Target, UPF0235 protein KKG35_11820 from Bacteria: MPYLSAGGDNAVLLEIYVQPKSSKNRVCGIHNRMLKIAITAPPVDGKANSQITAFLAKLFRVPKSAVTLVSGLQGRTKKVSVSGINLEQARAVLSTIL

Binder, the starting nanobody (VHH): QVQLVESGGGSVQPGGSLRLSCVVSGYTSDLAYAGWFRQVPGKGLEWVSGIDVRRDIAYYADSVKGRFTISQDNAKNTVYLQMNSLKPEDTAMYYCAALFVDERTGEISNYWGKGTQVTVSS

A model of the two together, with the target as the first chain:
């Protein structure tokens, strides 16, 4: 899983590719070694970032505050930290939706 | 409506074994993941194990790898956690968790059971 790495003791890092203006929020597969995520919001005004944060928090069963955008605030390529989970837990969840 | 019911908890001595069951009832066609979490009073939830239901692939926390085995019934609807070589540190409330993914909408739904107590002591 090239898009998934350890982010410290109890955290992971995700590299994601965002497809905005979609009909639904979902994981779409892999794009250029990144986790491709479709969202309904446009890619501006923090709405896309907020939807990504909420989606990932729900997916990994962590509080929204545990999901932090590390980079890519304005772009389609984003690096996201998810605290409160380890690498093996993240693999378990992501394998079920890919 | 989806419900998760755990059973199989109890008290055992160190080195003993228990088998937990989680029965998933209701509409289950979108079940993607089932897993186990545990909680010691006053501490947060700790992920223990999970299974990719469609591919039958099991995942484990380092603290339980080699001692615990997660599995599922082929008739679907039941997930098991076989716990061997139990230690006092395994004492916790164990919760079954399920993730559903709607194929049409991509909507995620999370469900929890009410828990079953496991106590490992002399």
């Amino acid at each position: 899983m090239p898009y998934l790495s350890a982010g410290g003791d109890n955290a992971v890092l995700l590299e994601i590719y965002v497809q905005p203006k979609s009909s639904k929020n979902r994981v779409c597969g892999i794009h250029n070694r990144m986790l491709k995520i479709a969202i309904t919001a446009p890619p501006v005004d923090g709405k896309a970032n907020s939807q990504i944060t909420a989606f990932l928090a729900k997916l990994f069963r962590v509080p929204k505050s545990a999901v932090t955008l590390v980079s890519g605030l304005q772009g389609r390529t984003k690096k996201v930290s998810v605290s409160g989970i380890n690498l093996e837990q993240a693999r378990a969840v992501l394998s079920t939706i890919l | 409506q989806v419900q998760l019911v755990e059973s199989g908890g109890g008290s055992v001595q160190p080195g003993g074994s228990l088998r937990l069951s989680c029965v998933v009832s209701g509409y289950t066609s979108d079940l993607a993941y089932a897993g186990w979490f545990r909680q010691v009073p006053g501490k947060g939830l700790e992920w223990v194990s999970g299974i990719d239901v469609r591919r039958d692939i099991a995942y484990y926390a380092d603290s339980v790898k080699g001692r615990f085995t997660i599995s599922q019934d082929n008739a679907k609807n039941t997930v098991y956690l076989q716990m061997n070589s139990l230690k006092p540190e395994d004492t916790a409330m164990y919760y079954c968790a399920a993730l559903f993914v709607d194929e049409r909408t991509g909507e995620i739904s999370n469900y929890w059971g009410k828990g079953t107590q496991v106590t490992v002591s002399s």

Every structure and every binding outcome described here was computed, and none was measured. Residues are numbered sequentially along each chain as shown, not by an antibody numbering scheme. Each trial altered the running best, meaning the best design found up to that point.

The site combined a helical surface of the target (Phe55, Lys58 and Leu59, then Glu88 to Ile97) with the neighboring Arg61 and Lys24. In the starting model, binder Tyr33 (CDR1) lay against target Ala92 and Thr96. In CDR2, Asp52, Arg55 and Tyr59 all hydrogen-bonded at target Ser95. In CDR3, Ile108 covered target Phe55, Lys58 and Leu59, while Asn110 hydrogen-bonded to Arg61 and to the backbone of Lys58. Framework residues Phe37 and Trp112 rested on target Arg61, and Trp47 on Glu88 and Gln89.

**Trial 1: R54F and N110D**

Introduced into the binder, R54F and N110D gave a predicted affinity that was severely compromised, so the starting design remained the running best. Arg54 (CDR2) had only grazed target Thr96, whereas Asn110 (CDR3) had hydrogen-bonded to Arg61 and the Lys58 backbone. With both changes the model no longer settled on a reliable placement. The contacts do not explain this: an acid near target Lys58 and Arg61 would, on charge alone, seem acceptable.

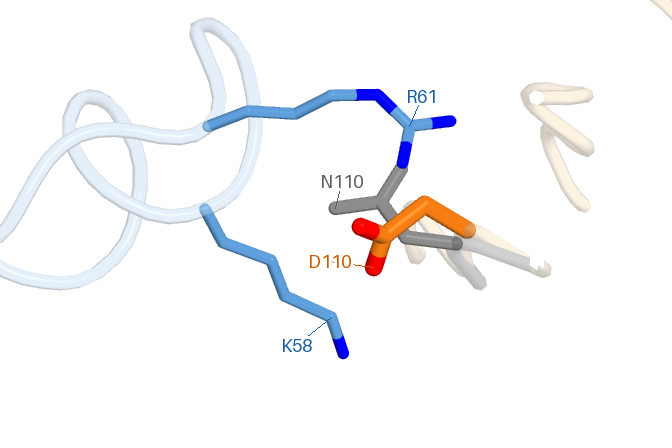
Close-up of N110D laid onto the earlier pose, near target Lys58 and Arg61, with the old side chain gray, the new one orange and the target blue. These views use one predicted model apiece and draw its polar contacts as dashes; some don't hold up in repeat predictions, and the text doesn't count them.

**Trial 2: D52N and Y59F**

Versus the running best, the variant with D52N and Y59F was predicted to bind better, and it became the new running best. Both positions are in CDR2. Asn52 kept the side-chain hydrogen bond to target Ser95 and added one to that residue's backbone. Phe59 gave up tyrosine's hydrogen bond to Ser95 but still lay against Glu88, Arg91 and Ala92. Arg55 lost its hydrogen bonds to the backbone of Ser95 and Leu98. Plausibly, a neutral amide suited Ser95 better than an acid, though the two changes were not separated.

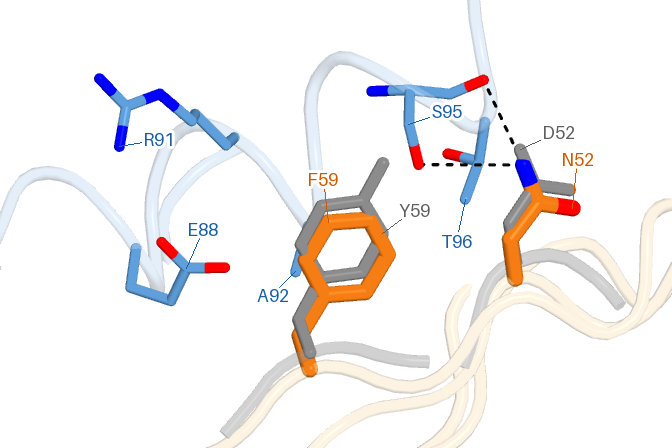
Close-up of Y59F and D52N, with target Glu88, Arg91, Ala92, Ser95 and Thr96.

**Trial 3: G106S and E107P**

Next came G106S and E107P, neighbors in CDR3. Together they were predicted to hurt binding to the target badly, and the running best stood. Gly106 had been near target Asn25 and Arg26, and Glu107 near Lys24, both only marginally. The variant had no dependable modelled placement. Loss of the negative charge beside target Lys24 may have contributed, but such slight contacts do not account for so large a drop.

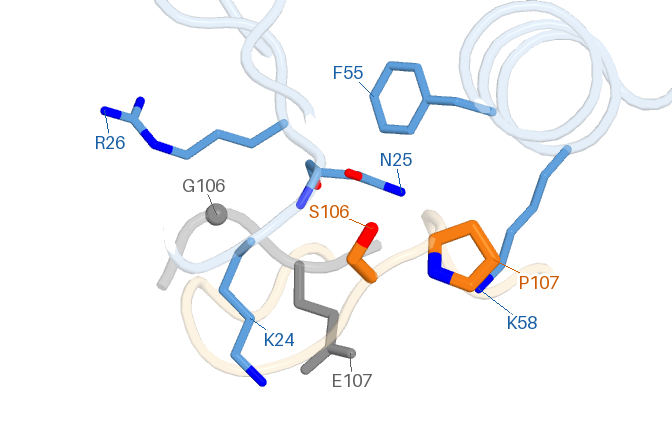
Close-up of G106S and E107P laid onto the earlier pose, with target Lys24, Asn25, Arg26, Phe55 and Lys58.

**Trial 4: Y33F and E107R**

Were the binder to take on Y33F and E107R, the predicted result would be a heavy loss of binding; neither was kept. Tyr33 (CDR1) had lain against target Ala92, Val93 and Thr96, and phenylalanine differs from it only by the missing hydroxyl. At 107, the change replaced an acid near target Lys24 with a base. Like charges there may have contributed to the loss of a reliable placement, although the trial did not isolate either change.

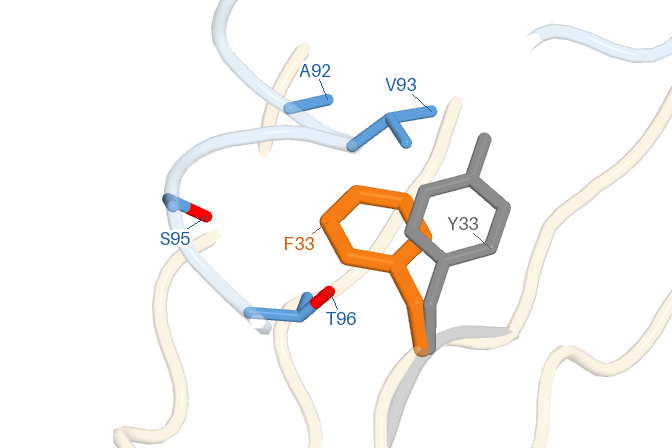
Close-up of Y33F laid onto the earlier pose, with target Ala92, Val93, Ser95 and Thr96.

**Trial 5: I57K and F59Y**

For the variant carrying I57K and F59Y, the predicted binding affinity declined sharply, and the running best was unchanged. Ile57 (CDR2) had made no steady contact with the target. Phe59 had rested on target Glu88, Arg91 and Ala92, and F59Y restored the starting tyrosine. The model lost confidence in the placement altogether. Nothing in the earlier contacts shows why.

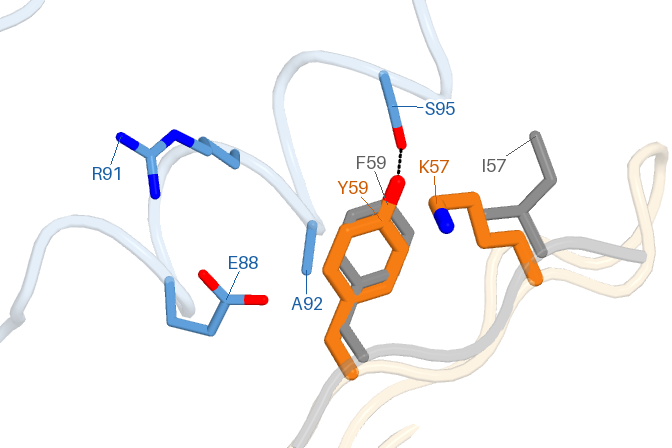
Close-up of F59Y and I57K, with target Glu88, Arg91, Ala92 and Ser95.

**Trial 6: Y33L, L99M and Y111E**

The predicted effect of Y33L, L99M and Y111E on binding was positive, and all three were carried forward. Leu33 held the same target residues as the tyrosine had: Ala92, Val93 and Thr96. In CDR3, Met99 settled against Val93 and Thr96, where Leu99 had made only marginal contact. Glu111 lost the backbone hydrogen bond to target Arg61, and contacts from Ala98 and Trp112 to Arg61 also went. Fuller apolar contact around Val93 and Thr96 may have outweighed those losses.

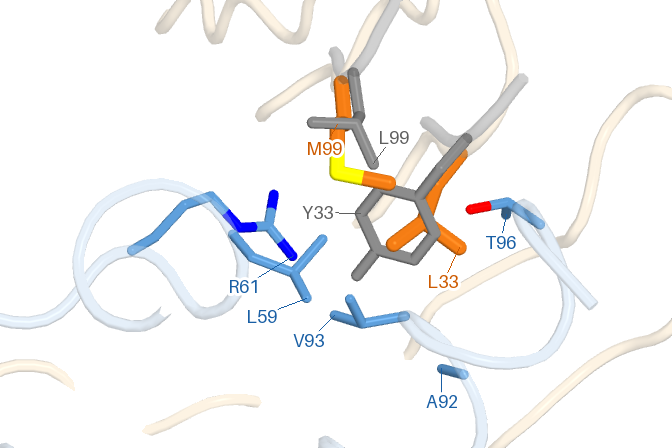
Close-up of Y33L and L99M, with target Leu59, Arg61, Ala92, Val93 and Thr96.

**Trial 7: L33K and T105K**

Introduced into the binder, L33K and T105K gave a predicted affinity that was severely compromised, and both were dropped. Leu33 had been in contact with target Ala92, Val93 and Thr96, and Thr105 (CDR3) with target Lys24. No trustworthy placement remained. A likely reason is charge: one lysine was directed at a largely apolar patch, the other at a residue that is itself positive.

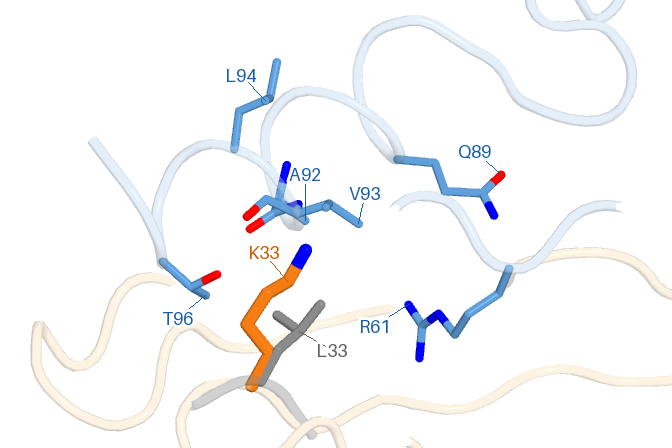
Close-up of L33K laid onto the earlier pose, with target Arg61, Gln89, Ala92, Val93, Leu94 and Thr96.

**Trial 8: F59Y and N110K**

Versus the running best, the variant with F59Y and N110K was predicted to bind far worse, and the running best held. Phe59 had by then touched target Ser95 as well as Glu88, Arg91 and Ala92. Asn110 had hydrogen-bonded to the Lys58 backbone and lain against Arg61. The model could not place the variant reliably. A lysine at 110 would face two positive target residues, and repulsion may have played a part.

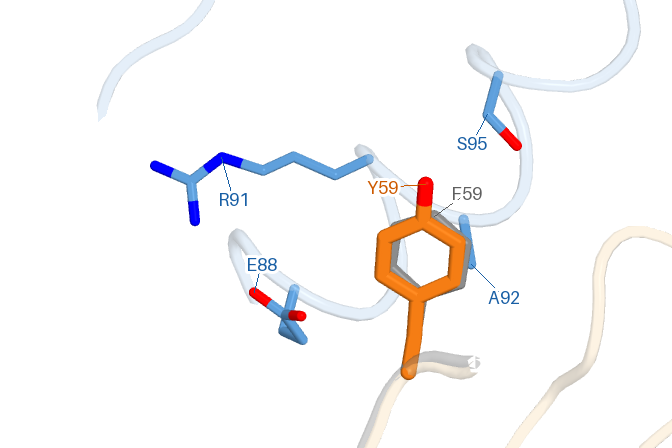
Close-up of F59Y laid onto the earlier pose, with target Glu88, Arg91, Ala92 and Ser95.

**Trial 9: A97P, M99Y and V101P**

This trial made three changes in CDR3: A97P, M99Y and V101P. They were predicted to hurt binding to the target greatly, and none was retained. Ala97 had only skimmed target Arg61, Met99 had lain against Val93 and Thr96, and Val101 against Ile97. All of this became uncertain in the model. Tyrosine's bulkier ring may have fitted poorly where methionine had been, but the prolines cannot be ruled out as the cause.

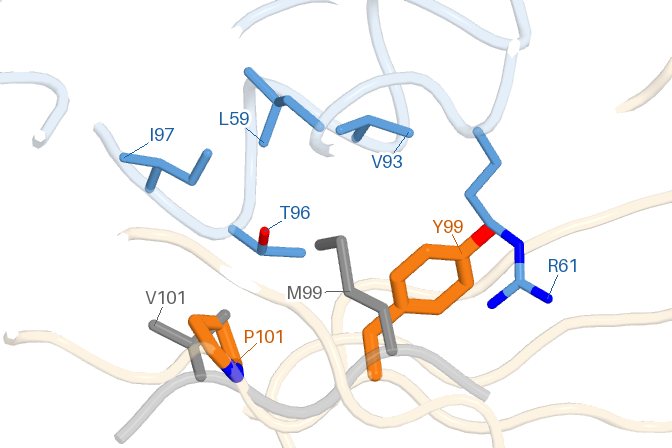
Close-up of M99Y and V101P, with target Leu59, Arg61, Val93, Thr96 and Ile97.

**Trial 10: R55Y and M99F**

Were the binder to take on R55Y and M99F, the predicted result would be a large loss of binding, so the running best stayed in place. Arg55 had retained only a marginal contact with target Ser95; Met99 still lay against Val93 and Thr96. The variant's placement was unreliable. Phenylalanine is apolar, as methionine is, so the size and shape of the ring may have been the difficulty at 99.

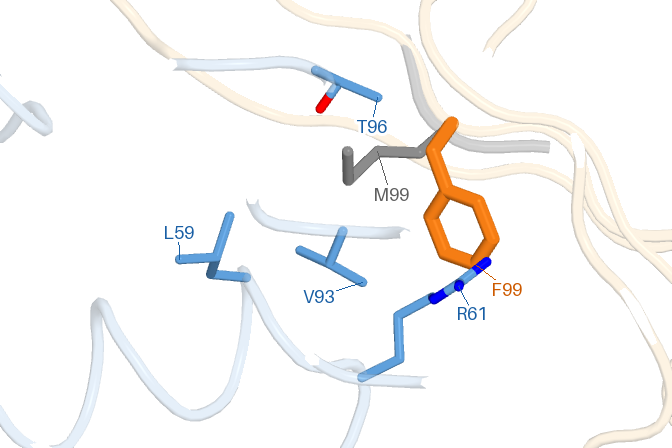
Close-up of M99F laid onto the earlier pose, with target Leu59, Arg61, Val93 and Thr96.

**Trial 11: V101Y, T105G and I108D**

For the variant carrying V101Y, T105G and I108D, the predicted binding affinity declined, and the running best was kept. The binder shifted on the target. Tyr101 met Thr96 instead of Ile97, and Gly105 no longer reached Lys24. Asp108 lost isoleucine's contacts with Phe55 and Leu59 and its backbone hydrogen bond to Lys58. A charged side chain is a poor substitute for an apolar one against Phe55 and Leu59, which probably mattered.

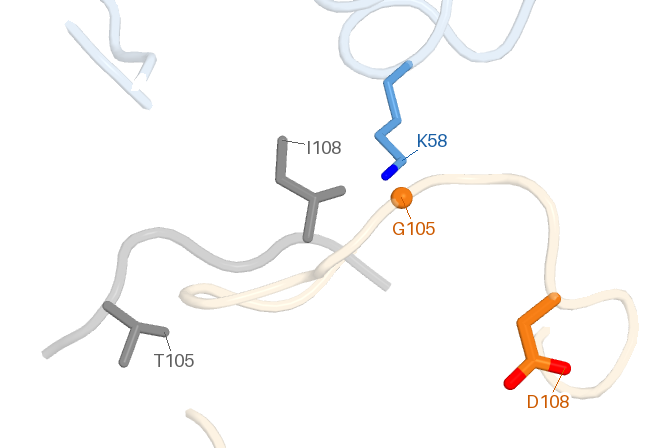
Close-up of I108D and T105G, with the old binder laid onto the new pose, near target Lys58.

**Trial 12: M99H and N110K**

The predicted effect of M99H and N110K on binding was strongly negative, and neither was adopted. His99 made only marginal contact with target Leu59, Arg61 and Val93. Lys110 lost asparagine's hydrogen bond to the Lys58 backbone and sat close to Arg61, where like charges probably repelled. Phe37 also lost its contact with Arg61.

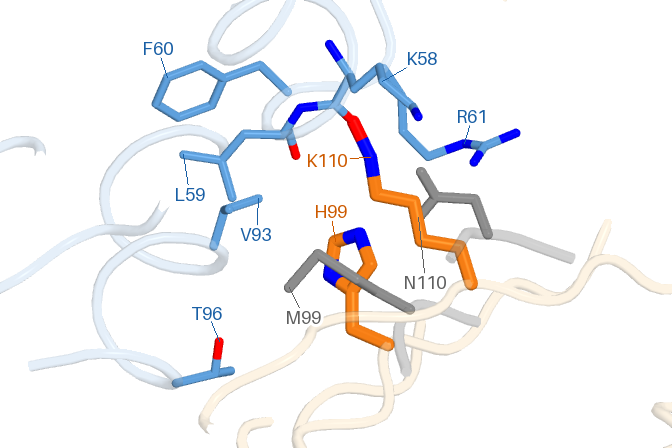
Close-up of M99H and N110K, with target Lys58, Leu59, Phe60, Arg61, Val93 and Thr96.

**Trial 13: F100Y and E111Y**

Introduced into the binder, F100Y and E111Y gave a predicted affinity that was improved, and the pair entered the running best. Both are in CDR3, and E111Y restored the starting residue. Neither position made steady contact with the target before or after. The one gain was elsewhere, where Ile108 reached target Lys58 again. The contacts therefore offer little explanation.

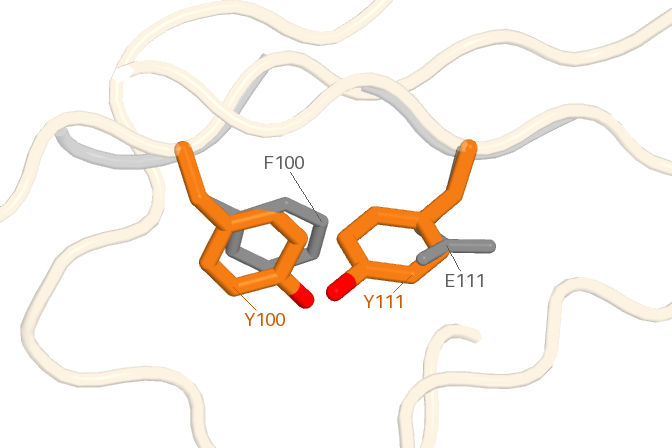
Close-up of F100Y and E111Y, with no target residue close enough to be drawn.

**Trial 14: R55I and R104Y**

Versus the running best, the variant with R55I and R104Y was predicted to bind worse, and the running best was unaltered. Ile55 lost arginine's faint contact with target Ser95. Tyr104 (CDR3) gained a backbone hydrogen bond to Lys24, where arginine had made only marginal contact. That gain gives no reason for the decline, which the contacts leave unexplained.

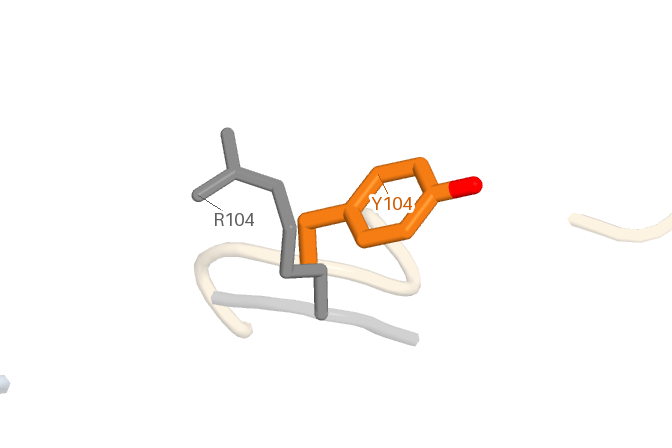
Close-up of R104Y, with no target residue close enough to be drawn.

**Trial 15: A32S, F59Y and N110D**

The next changes were A32S, F59Y and N110D. They were predicted to hurt binding to the target, and the running best remained. Ser32 (CDR1) still touched Thr96. Tyr59 kept Arg91 and Ala92 but lost Glu88 and Ser95. Asp110 formed a salt bridge with Arg61 yet gave up the hydrogen bond to the Lys58 backbone. The new charge pairing apparently did not make up for the contacts lost.

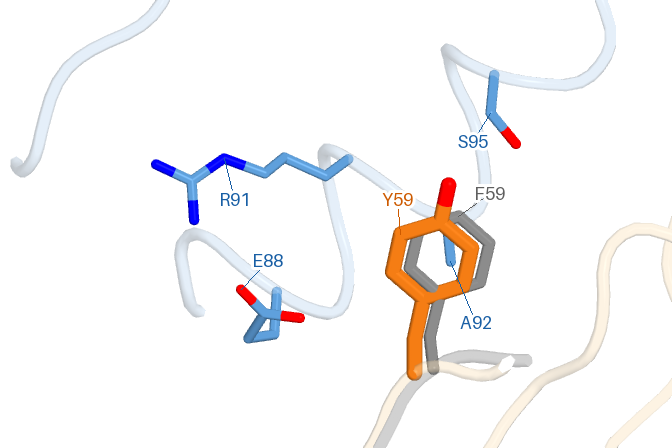
Close-up of F59Y, with target Glu88, Arg91, Ala92 and Ser95.

**Trial 16: F59Y and M99L**

Were the binder to take on F59Y and M99L, the predicted result would be a loss of binding, and the running best again stood. Tyr59 kept all of phenylalanine's contacts and added a hydrogen bond to target Ser95. Leu99, the starting residue, made only marginal contact where methionine had rested on Thr96. The shorter side chain may have filled that space less well.

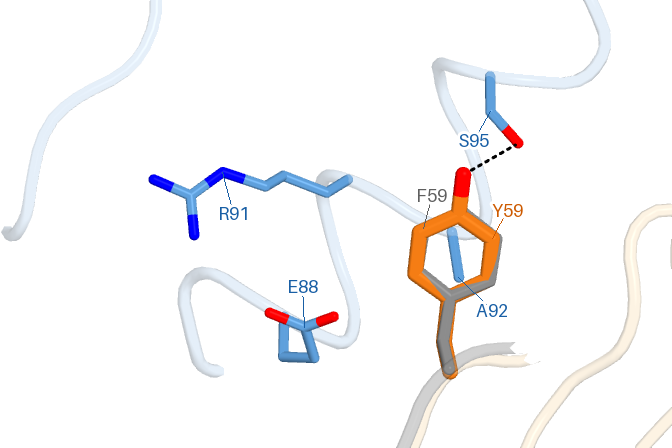
Close-up of F59Y, with target Glu88, Arg91, Ala92 and Ser95.

**The final design and what the target wants**

The overall best was the design from trial 13, predicted to bind far better than the start, with moderate confidence in its interface. It differs from the start by Y33L, D52N, Y59F, L99M and F100Y.

Final binder: QVQLVESGGGSVQPGGSLRLSCVVSGYTSDLALAGWFRQVPGKGLEWVSGINVRRDIAFYADSVKGRFTISQDNAKNTVYLQMNSLKPEDTAMYYCAAMYVDERTGEISNYWGKGTQVTVSS

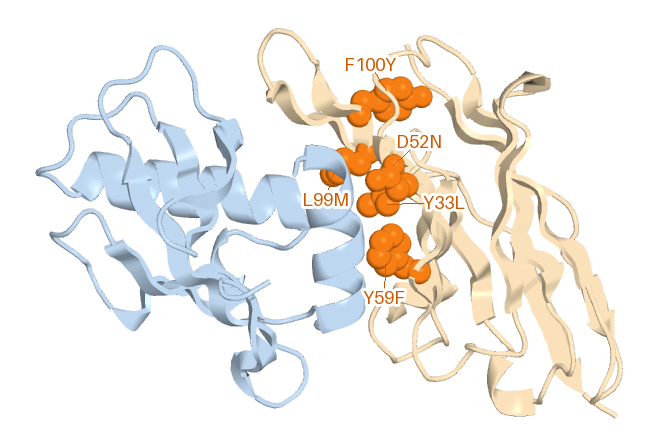
The whole final complex, with the target pale blue, the binder pale orange and the side chains that differ from the start shown as orange spheres.

For this target, the predictions favor an apolar side chain at binder position 33, against Ala92, Val93 and Thr96; leucine served, and lysine came with a large loss. At 99 they favor methionine: tyrosine, phenylalanine, histidine and leucine all accompanied declines. At 59 they favor phenylalanine over tyrosine, even when tyrosine regained its hydrogen bond to Ser95. Asparagine at 52 suits Ser95, and isoleucine at 108 suits the patch formed by Phe55, Lys58 and Leu59. At 110, asparagine did better than either aspartate or lysine, so the hydrogen bond to the Lys58 backbone seems worth keeping.

The predictions advise against adding positive charge near target Lys24, Lys58 and Arg61, and against losing Glu107. These changes were always tested in company, so each lesson is a tendency, not an isolated effect.